# Editing a minibinder against a DUF6922 domain-containing protein

The target was a DUF6922 domain-containing protein from the Microgenomates group.

Target sequence: MNDLKLPLELHKYFWDVRIDQMNIQEKSSFVISRILEHGDIPDYRWLIQQYGKPEIIRVIKTSANISPKTANAFCVQWEIPREDVRCLQPGFLNPQNSTFNI

Starting binder: SEIGEAFIKILREILKEFGFDELAKKVEKLSPEDAEFIAVYLLGDDEGYSEEEKKEIKKLGERFASEDFPPKVLERIIERVRRVL

A model of the two together, with the target as the first chain:
Amino acid sequence: MNDLKLPLELHKYFWDVRIDQMNIQEKSSFVISRILEHGDIPDYRWLIQQYGKPEIIRVIKTSANISPKTANAFCVQWEIPREDVRCLQPGFLNPQNSTFNI
Amino acid sequence: SEIGEAFIKILREILKEFGFDELAKKVEKLSPEDAEFIAVYLLGDDEGYSEEEKKEIKKLGERFASEDFPPKVLERIIERVRRVL
């Protein structure tokens, strides 16, 4: 199923954007990250049907917008090597690898 | 322990409902003793435990809560634990 617009039941997860201005094909990383982090069972089902598992895995590997514990869960479930996942690498969220001190 | 085994059952059921069958398999490897301590942590009532056990409860509970579940999954686990146990 490939929806052209974000289904109404998912609008609650996008409190910080103008949904009528959001292209869910262009903003796939944002949409996927938000639903992986906050979604319930039917939302995960929609996500897989909308984008497919390969695109979701690509987003898991690259996103700065999912927590390590969400990433870990999918690494176990979908056998994603942790070394491929940027948010699980040493220092990704550590200020010493940015402009801030610990 | 009876509490620990009940907690493992709850974890398995919720994880399978969310489609995390592989994660559910790893959860089944929890010892009933560790599972009891995690459940006690989630209930927030460690009365009747020694100070050494309270330290372990905190350690295991914090690790569990921080590592392996999207927030909605953890919320559902806590809700079910508090309702059933």
């Amino acid at each position: 199923m490939n929806d052209l617009k974000l289904p109404l039941e998912l609008h609650k997860y996008f409190w910080d954007v103008r949904i009528d201005q959001m292209n869910i094909q262009e903003k796939s990383s944002f949409v996927i990250s938000r639903i992986l982090e906050h979604g319930d069972i039917p939302d995960y089902r929609w996500l897989i049907q909308q984008y497919g598992k390969p695109e979701i895995i690509r987003v898991i590997k690259t996103s700065a917008n999912i927590s390590p514990k969400t990433a870990n869960a999918f690494c176990v479930q979908w056998e994603i090597p942790r070394e491929d996942v940027r948010c699980l690498q040493p220092g990704f969220l550590n200020p010493q690898n940015s402009t801030f001190n610990i | 322990s009876e509490i620990g085994e009940a907690f493992i059952k709850i974890l398995r059921e919720i994880l399978k409902e969310f489609g995390f069958d592989e994660l559910a398999k790893k959860v089944e490897k929890l010892s009933p003793e560790d599972a009891e301590f995690i459940a006690v942590y989630l209930l927030g009532d460690d009365e009747g435990y020694s100070e050494e056990e309270k330290k372990e409860i905190k350690k295991l509970g914090e690790r569990f809560a921080s590592e392996d579940f999207p927030p909605k999954v953890l919320e559902r686990i806590i809700e079910r634990v508090r309702r059933v146990l």

Every structure and outcome here came from a computer model, and none was checked at the bench.

1. So, F69V/L74Y versus the starting design, our first parent: the variant was predicted to bind more weakly. The binder's Phe69 had only grazed the target's Lys69, and its Leu74 had no lasting contact. The variant could not be placed reliably on the target, and those sparse contacts did not explain why.

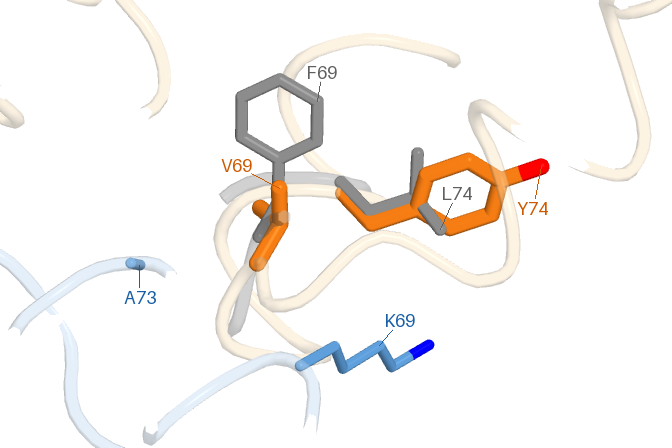
F69V/L74Y overlaid on the parent's pose near the target's Lys69 and Ala73, with old side chains gray, new ones orange and target residues blue. Here and below, any dashes link polar atoms that lie close in one sampled model; the discussion ignores those that don't recur across predictions.

2. The F18K/S66W variant's predicted binding fell far below the parent's. The binder's Phe18 had rested against the target's Asp40, Ile41 and Tyr44, while its Ser66 just brushed the target's Lys69. No dependable pose emerged. Trading an aromatic ring for a charged chain may have spoiled a largely hydrophobic contact, although the bulky tryptophan could also have contributed.

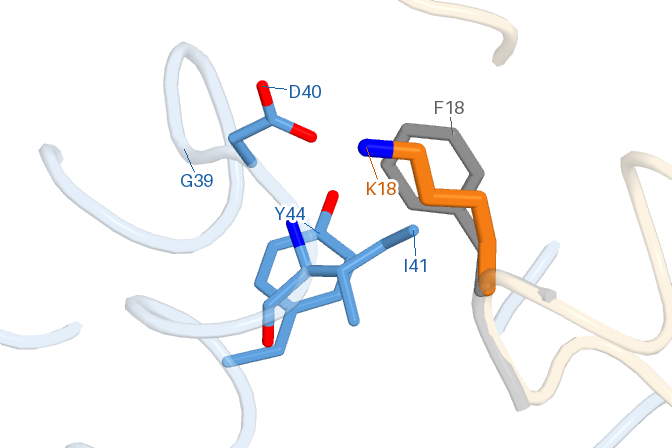
F18K overlaid on the parent's pose, beside the target's Asp40, Ile41 and Tyr44.

3. If I had to sum up G19L's predicted binding in a word, it'd be "better". This binder loop position kept its backbone hydrogen bond to the target's Gln77. Elsewhere, the binder's Glu17 met the target's Ile41, its Asp68 gained contact and a hydrogen bond with the target's Asn72, and its Glu22 no longer sat near the target's like-charged Glu79. Replacing a flexible glycine perhaps helped the binder settle. This variant became the parent.

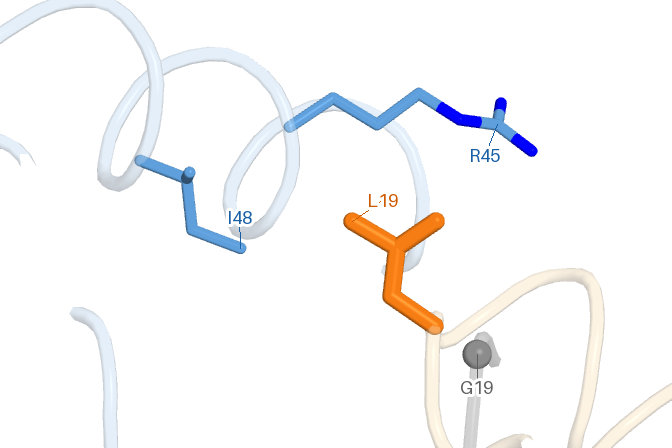
G19L with the target's Arg45 and Ile48.

4. After E17L/S66E/P70Q, the binder showed a large loss in predicted affinity relative to the parent. Its Glu17 had touched the target's Ile41, Ser66 had skimmed the target's Lys69, and Pro70 had lain against the target's Thr70 and Ala73. The new pose was uncertain. Proline restrains a loop as well as making contacts, so its loss was a plausible cause, though not an isolated one.

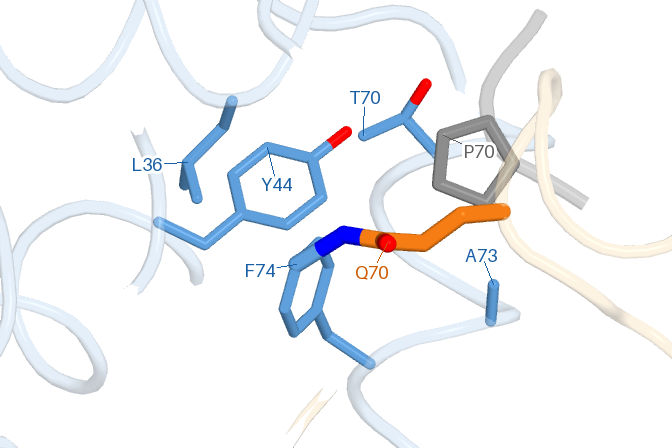
P70Q with the target's Thr70, Ala73 and Phe74.

5. F37Y/D68N/F69Y appeared to improve binding in the model. On the binder, position 37 still had no lasting target contact, and position 69 still only grazed the target's Lys69. Asp68 had hydrogen-bonded to the target's Asn72; Asn68 gave up that bond but nestled against both Lys69 and Asn72. A neutral amide may have fitted better there, but I couldn't credit any one edit. All three were carried forward.

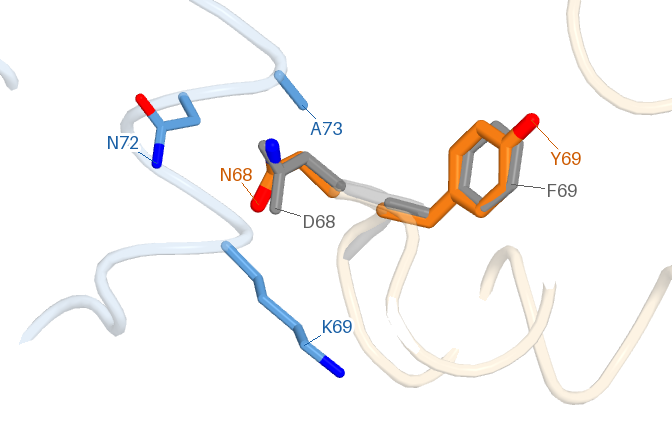
D68N/F69Y with the target's Lys69, Asn72 and Ala73.

6. So, F18R/Y69D/P71I versus the parent: the variant was expected to bind much more weakly, and its placement was unreliable. The binder's Tyr69 and Pro71 had made only glancing contacts, whereas its Phe18 had covered the target's Asp40, Ile41 and Tyr44. As in step 2, a positive charge had replaced that ring, hinting that this patch preferred a nonpolar partner despite its aspartate.

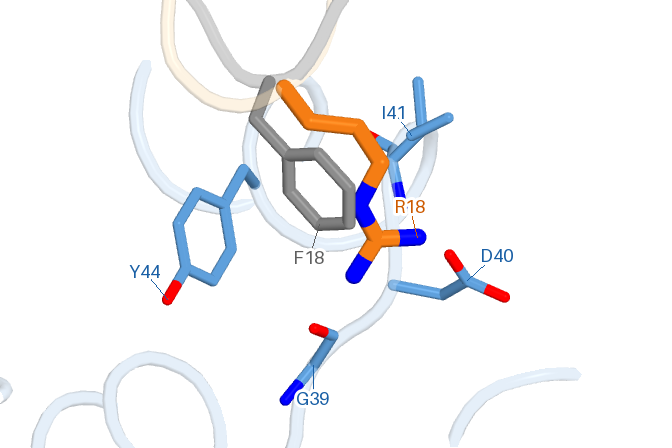
F18R overlaid on the parent's pose, beside the target's Asp40, Ile41 and Tyr44.

7. The E22S/A65L variant's modelled binding badly underperformed the parent's. The binder's Glu22 had leaned on the target's Gln77 and hydrogen-bonded to it through the backbone, and its Ala65 had made a backbone hydrogen bond to the target's Lys69. No clear pose remained. Serine may have offered too little surface, or leucine too much bulk for so close an approach.

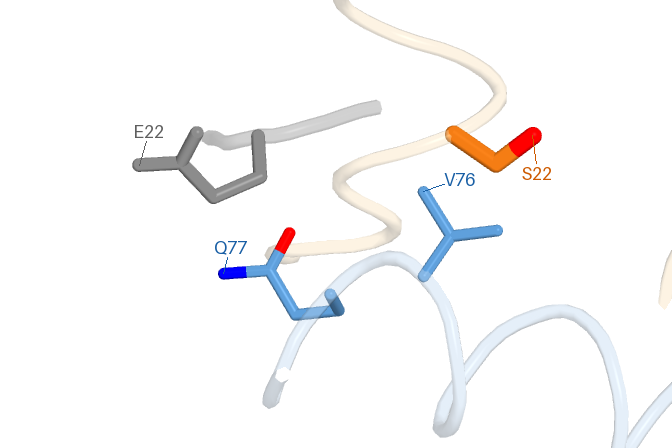
E22S overlaid on the parent's pose, beside the target's Val76 and Gln77.

8. If I had to sum up E79K's predicted binding, it'd be "much worse". The binder's Glu79, in helix 5, had no lasting contact with the target, yet the variant had no trustworthy pose. The contacts did not explain this; reversing the charge may have disturbed the binder itself.

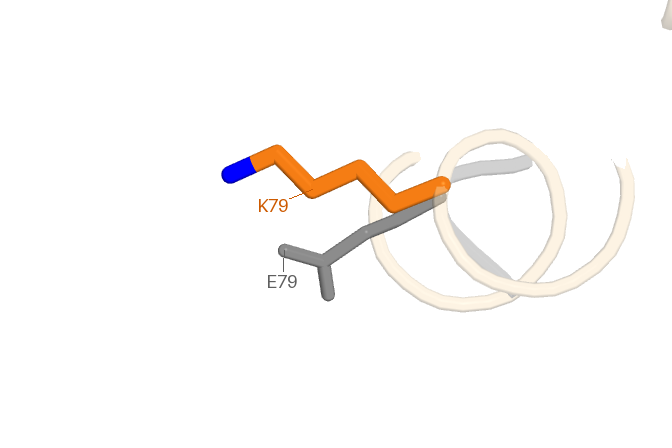
E79K overlaid on the parent's pose, with no target residue close enough to draw.

9. After L23F, predicted affinity dropped far below the parent's. The binder's Leu23, in helix 2, had fitted against the target's Ala73 and Val76 while its backbone hydrogen-bonded to Gln77. With phenylalanine, the model found no convincing pose. Both side chains are hydrophobic, so this single edit suggested a problem of shape: the ring was probably too large and rigid.

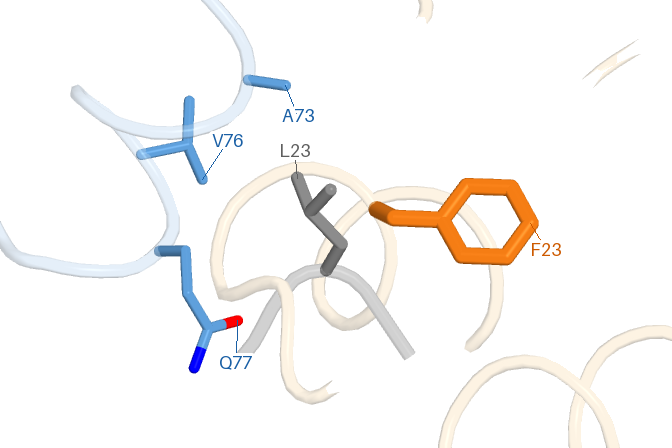
L23F overlaid on the parent's pose, beside the target's Ala73, Val76 and Gln77.

10. L19V/F20L appeared to impair modelled binding severely. By now the binder's Leu19 touched the target's Arg45 besides bonding to Gln77, and its Phe20 lay among the target's Tyr44, Ala73, Phe74 and Gln77. The variant's pose was unresolved. Both side chains had shrunk, and valine, which branches close to the backbone, may have suited a former glycine position poorly.

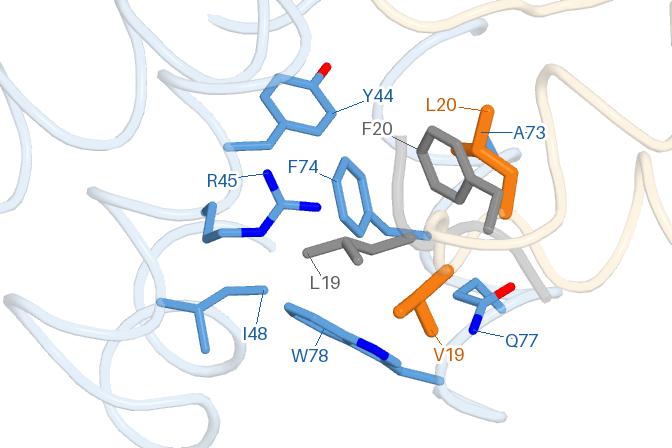
L19V/F20L overlaid on the parent's pose, near the target's Tyr44, Arg45, Phe74 and Gln77.

11. So, N68S versus the parent: the variant was predicted to bind far more weakly. The binder's Asn68 had rested on the target's Lys69 and Asn72, whereas Ser68 held no lasting contact. Serine was polar too, but presumably too short to reach them.

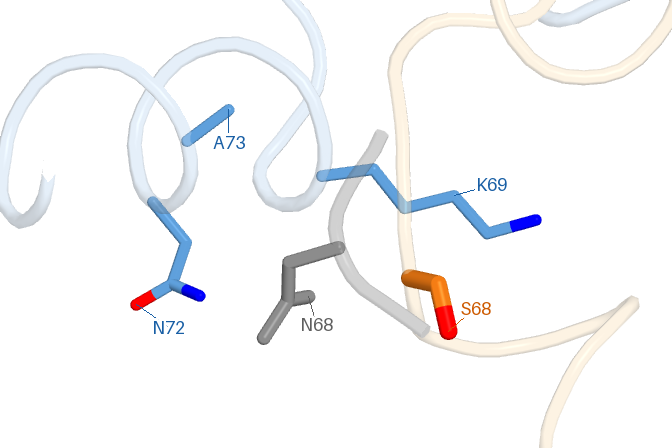
N68S with the target's Lys69, Asn72 and Ala73.

12. The L19K/P71K/K72H variant's computed binding lagged far behind the parent's, with no reliable pose. Lysine replaced the binder's Leu19 beside the target's Arg45, possibly bringing like charges together. The binder also lost Pro71, which had brushed the target's Glu37 and Thr70, and Lys72, which had lain along the target's Gly39 and Asp40. Any of these could have mattered.

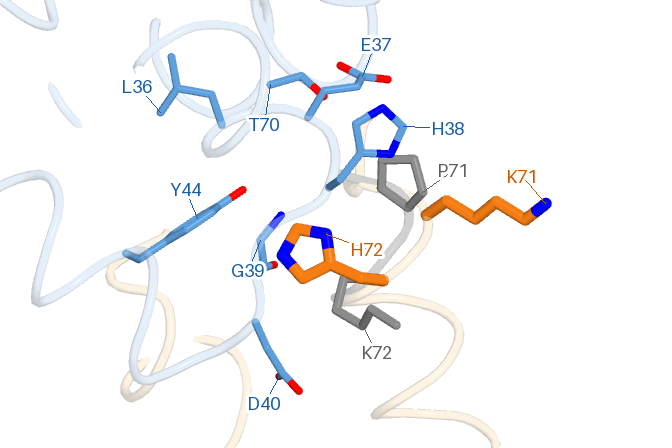
P71K/K72H overlaid on the parent's pose, near the target's Glu37, Gly39, Asp40 and Thr70.

13. If I had to sum up G4A/F20L's predicted binding in a word, it'd be "better". The binder's Leu20 kept the target's Phe74 and Gln77 but let go of Tyr44 and Ala73, so added contact there was not the explanation. Its Ala4, like the glycine before it, had no lasting target contact, but may have steadied helix 1. Leu20 was tolerable here, which cast suspicion on Val19 in step 10, unless Ala4 was compensating. Both edits entered the parent.

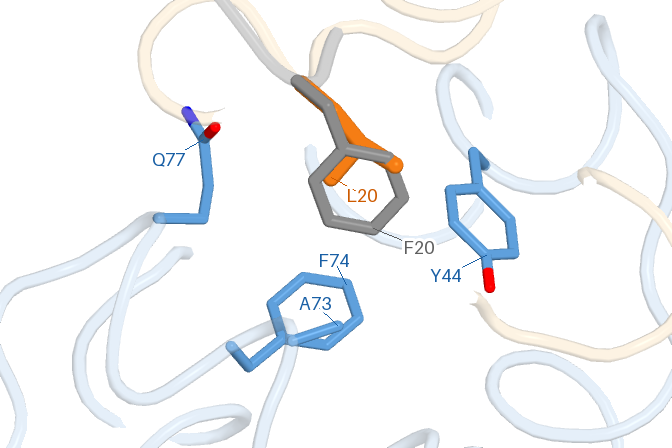
F20L with the target's Tyr44, Ala73, Phe74 and Gln77.

14. After N68L/Y69F, the binder showed a steep loss in expected affinity and could not be placed with certainty. Its Tyr69 had only skimmed the target's Lys69, and phenylalanine had served there in earlier parents. That made Leu68 the likelier cause, since it offered a purely nonpolar side chain to the target's polar Lys69 and Asn72.

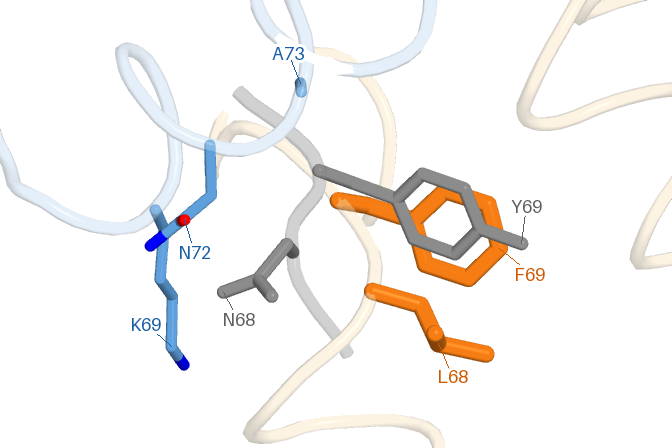
N68L/Y69F overlaid on the parent's pose, beside the target's Lys69, Asn72 and Ala73.

15. P71N appeared to have little effect on predicted binding. At the start of the binder's helix 5, Pro71 had touched the target's Glu37; Asn71 instead hydrogen-bonded to the target's Lys69. Meanwhile, the binder's Asn68 lost the target's Lys69 and Asn72, and its Pro70 lost Ala73. The new bond may have offset those losses, though lost contact alone now looked an incomplete account of step 11. The parent was kept.

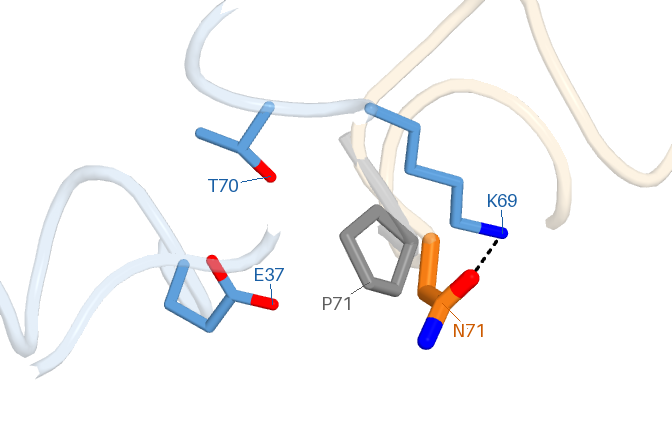
P71N with the target's Glu37, Lys69 and Thr70.

16. So, F18Y/K26V/P70E versus the parent: the variant was predicted to bind much more weakly, without a settled pose. Three binder contact residues changed together: Phe18 against the target's Asp40, Ile41 and Tyr44, Lys26 against Val76, and Pro70 against Thr70 and Ala73. Losing the proline echoed step 4, but the added hydroxyl or the shorter valine could also have hurt.

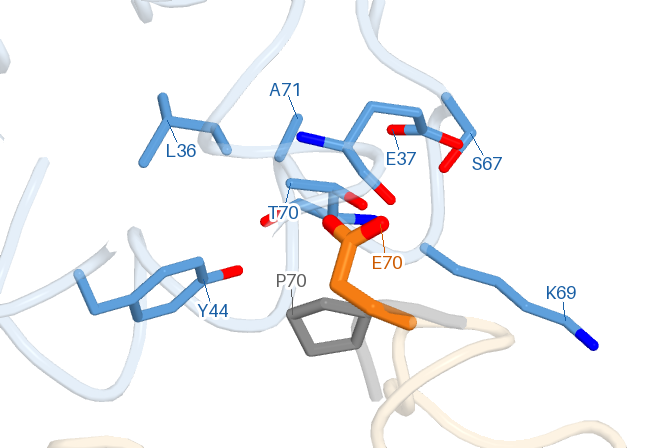
P70E overlaid on the parent's pose, near the target's Glu37, Lys69 and Thr70.

17. The K72Y variant's predicted binding fell well short of the parent's. The binder's Lys72 had stretched along the target's Gly39 and Asp40, and tyrosine left no credible pose. A flexible, positive chain probably suited this acidic loop better than a ring, which would also fit the histidine variant in step 12.

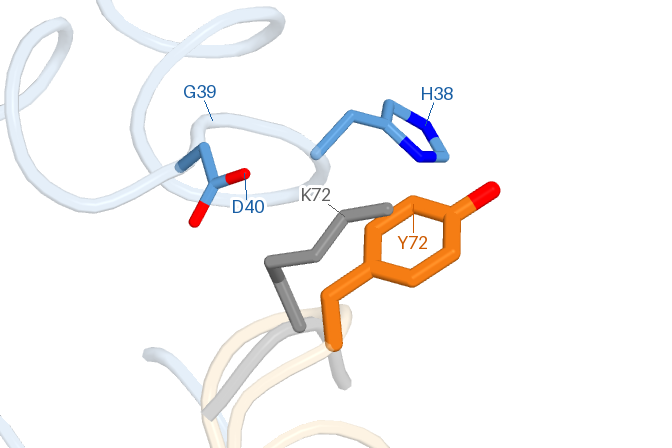
K72Y overlaid on the parent's pose, beside the target's His38, Gly39 and Asp40.

The best design overall came from step 13 and carried G4A/G19L/F20L/F37Y/D68N/F69Y. Its interface was modelled with confidence, and its predicted binding was far better than the starting design's.

Final binder: SEIAEAFIKILREILKEFLLDELAKKVEKLSPEDAEYIAVYLLGDDEGYSEEEKKEIKKLGERFASENYPPKVLERIIERVRRVL

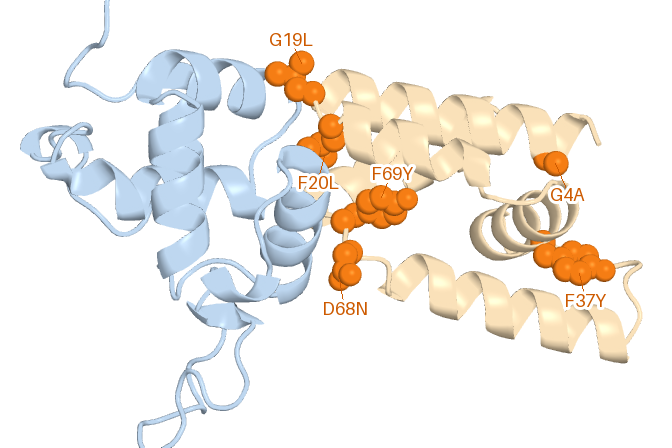
The final complex, with the target pale blue, the binder pale orange and side chains that differ from the start as orange spheres.

So what did this target want? The predictions favored hydrophobic binder residues at the center of the interface: Phe18 on the target's Ile41 and Tyr44, Leu19 on Arg45 and Ile48, Leu20 on Phe74, and Leu23 on Ala73 and Val76. Binder residues 21 to 23 held the target's Gln77 through backbone hydrogen bonds.

Around that center, the model favored the binder's polar Asn68 beside the target's Lys69 and Asn72, and its rigid Pro70 against Thr70 and Ala73. The target's Asp40 drew positive partners, the binder's Lys72 and its salt-bridging Arg76. Binder position 71 accepted either proline or asparagine.

The clearest things to avoid in the binder, each predicted from a single edit, were phenylalanine at 23, serine at 68, tyrosine at 72 and lysine at 79, even though that last position lay away from the target. Positive charges at 18 or 19, valine at 19, leucine at 68 and replacements for Pro70 also looked unfavorable, but were only tried alongside other edits.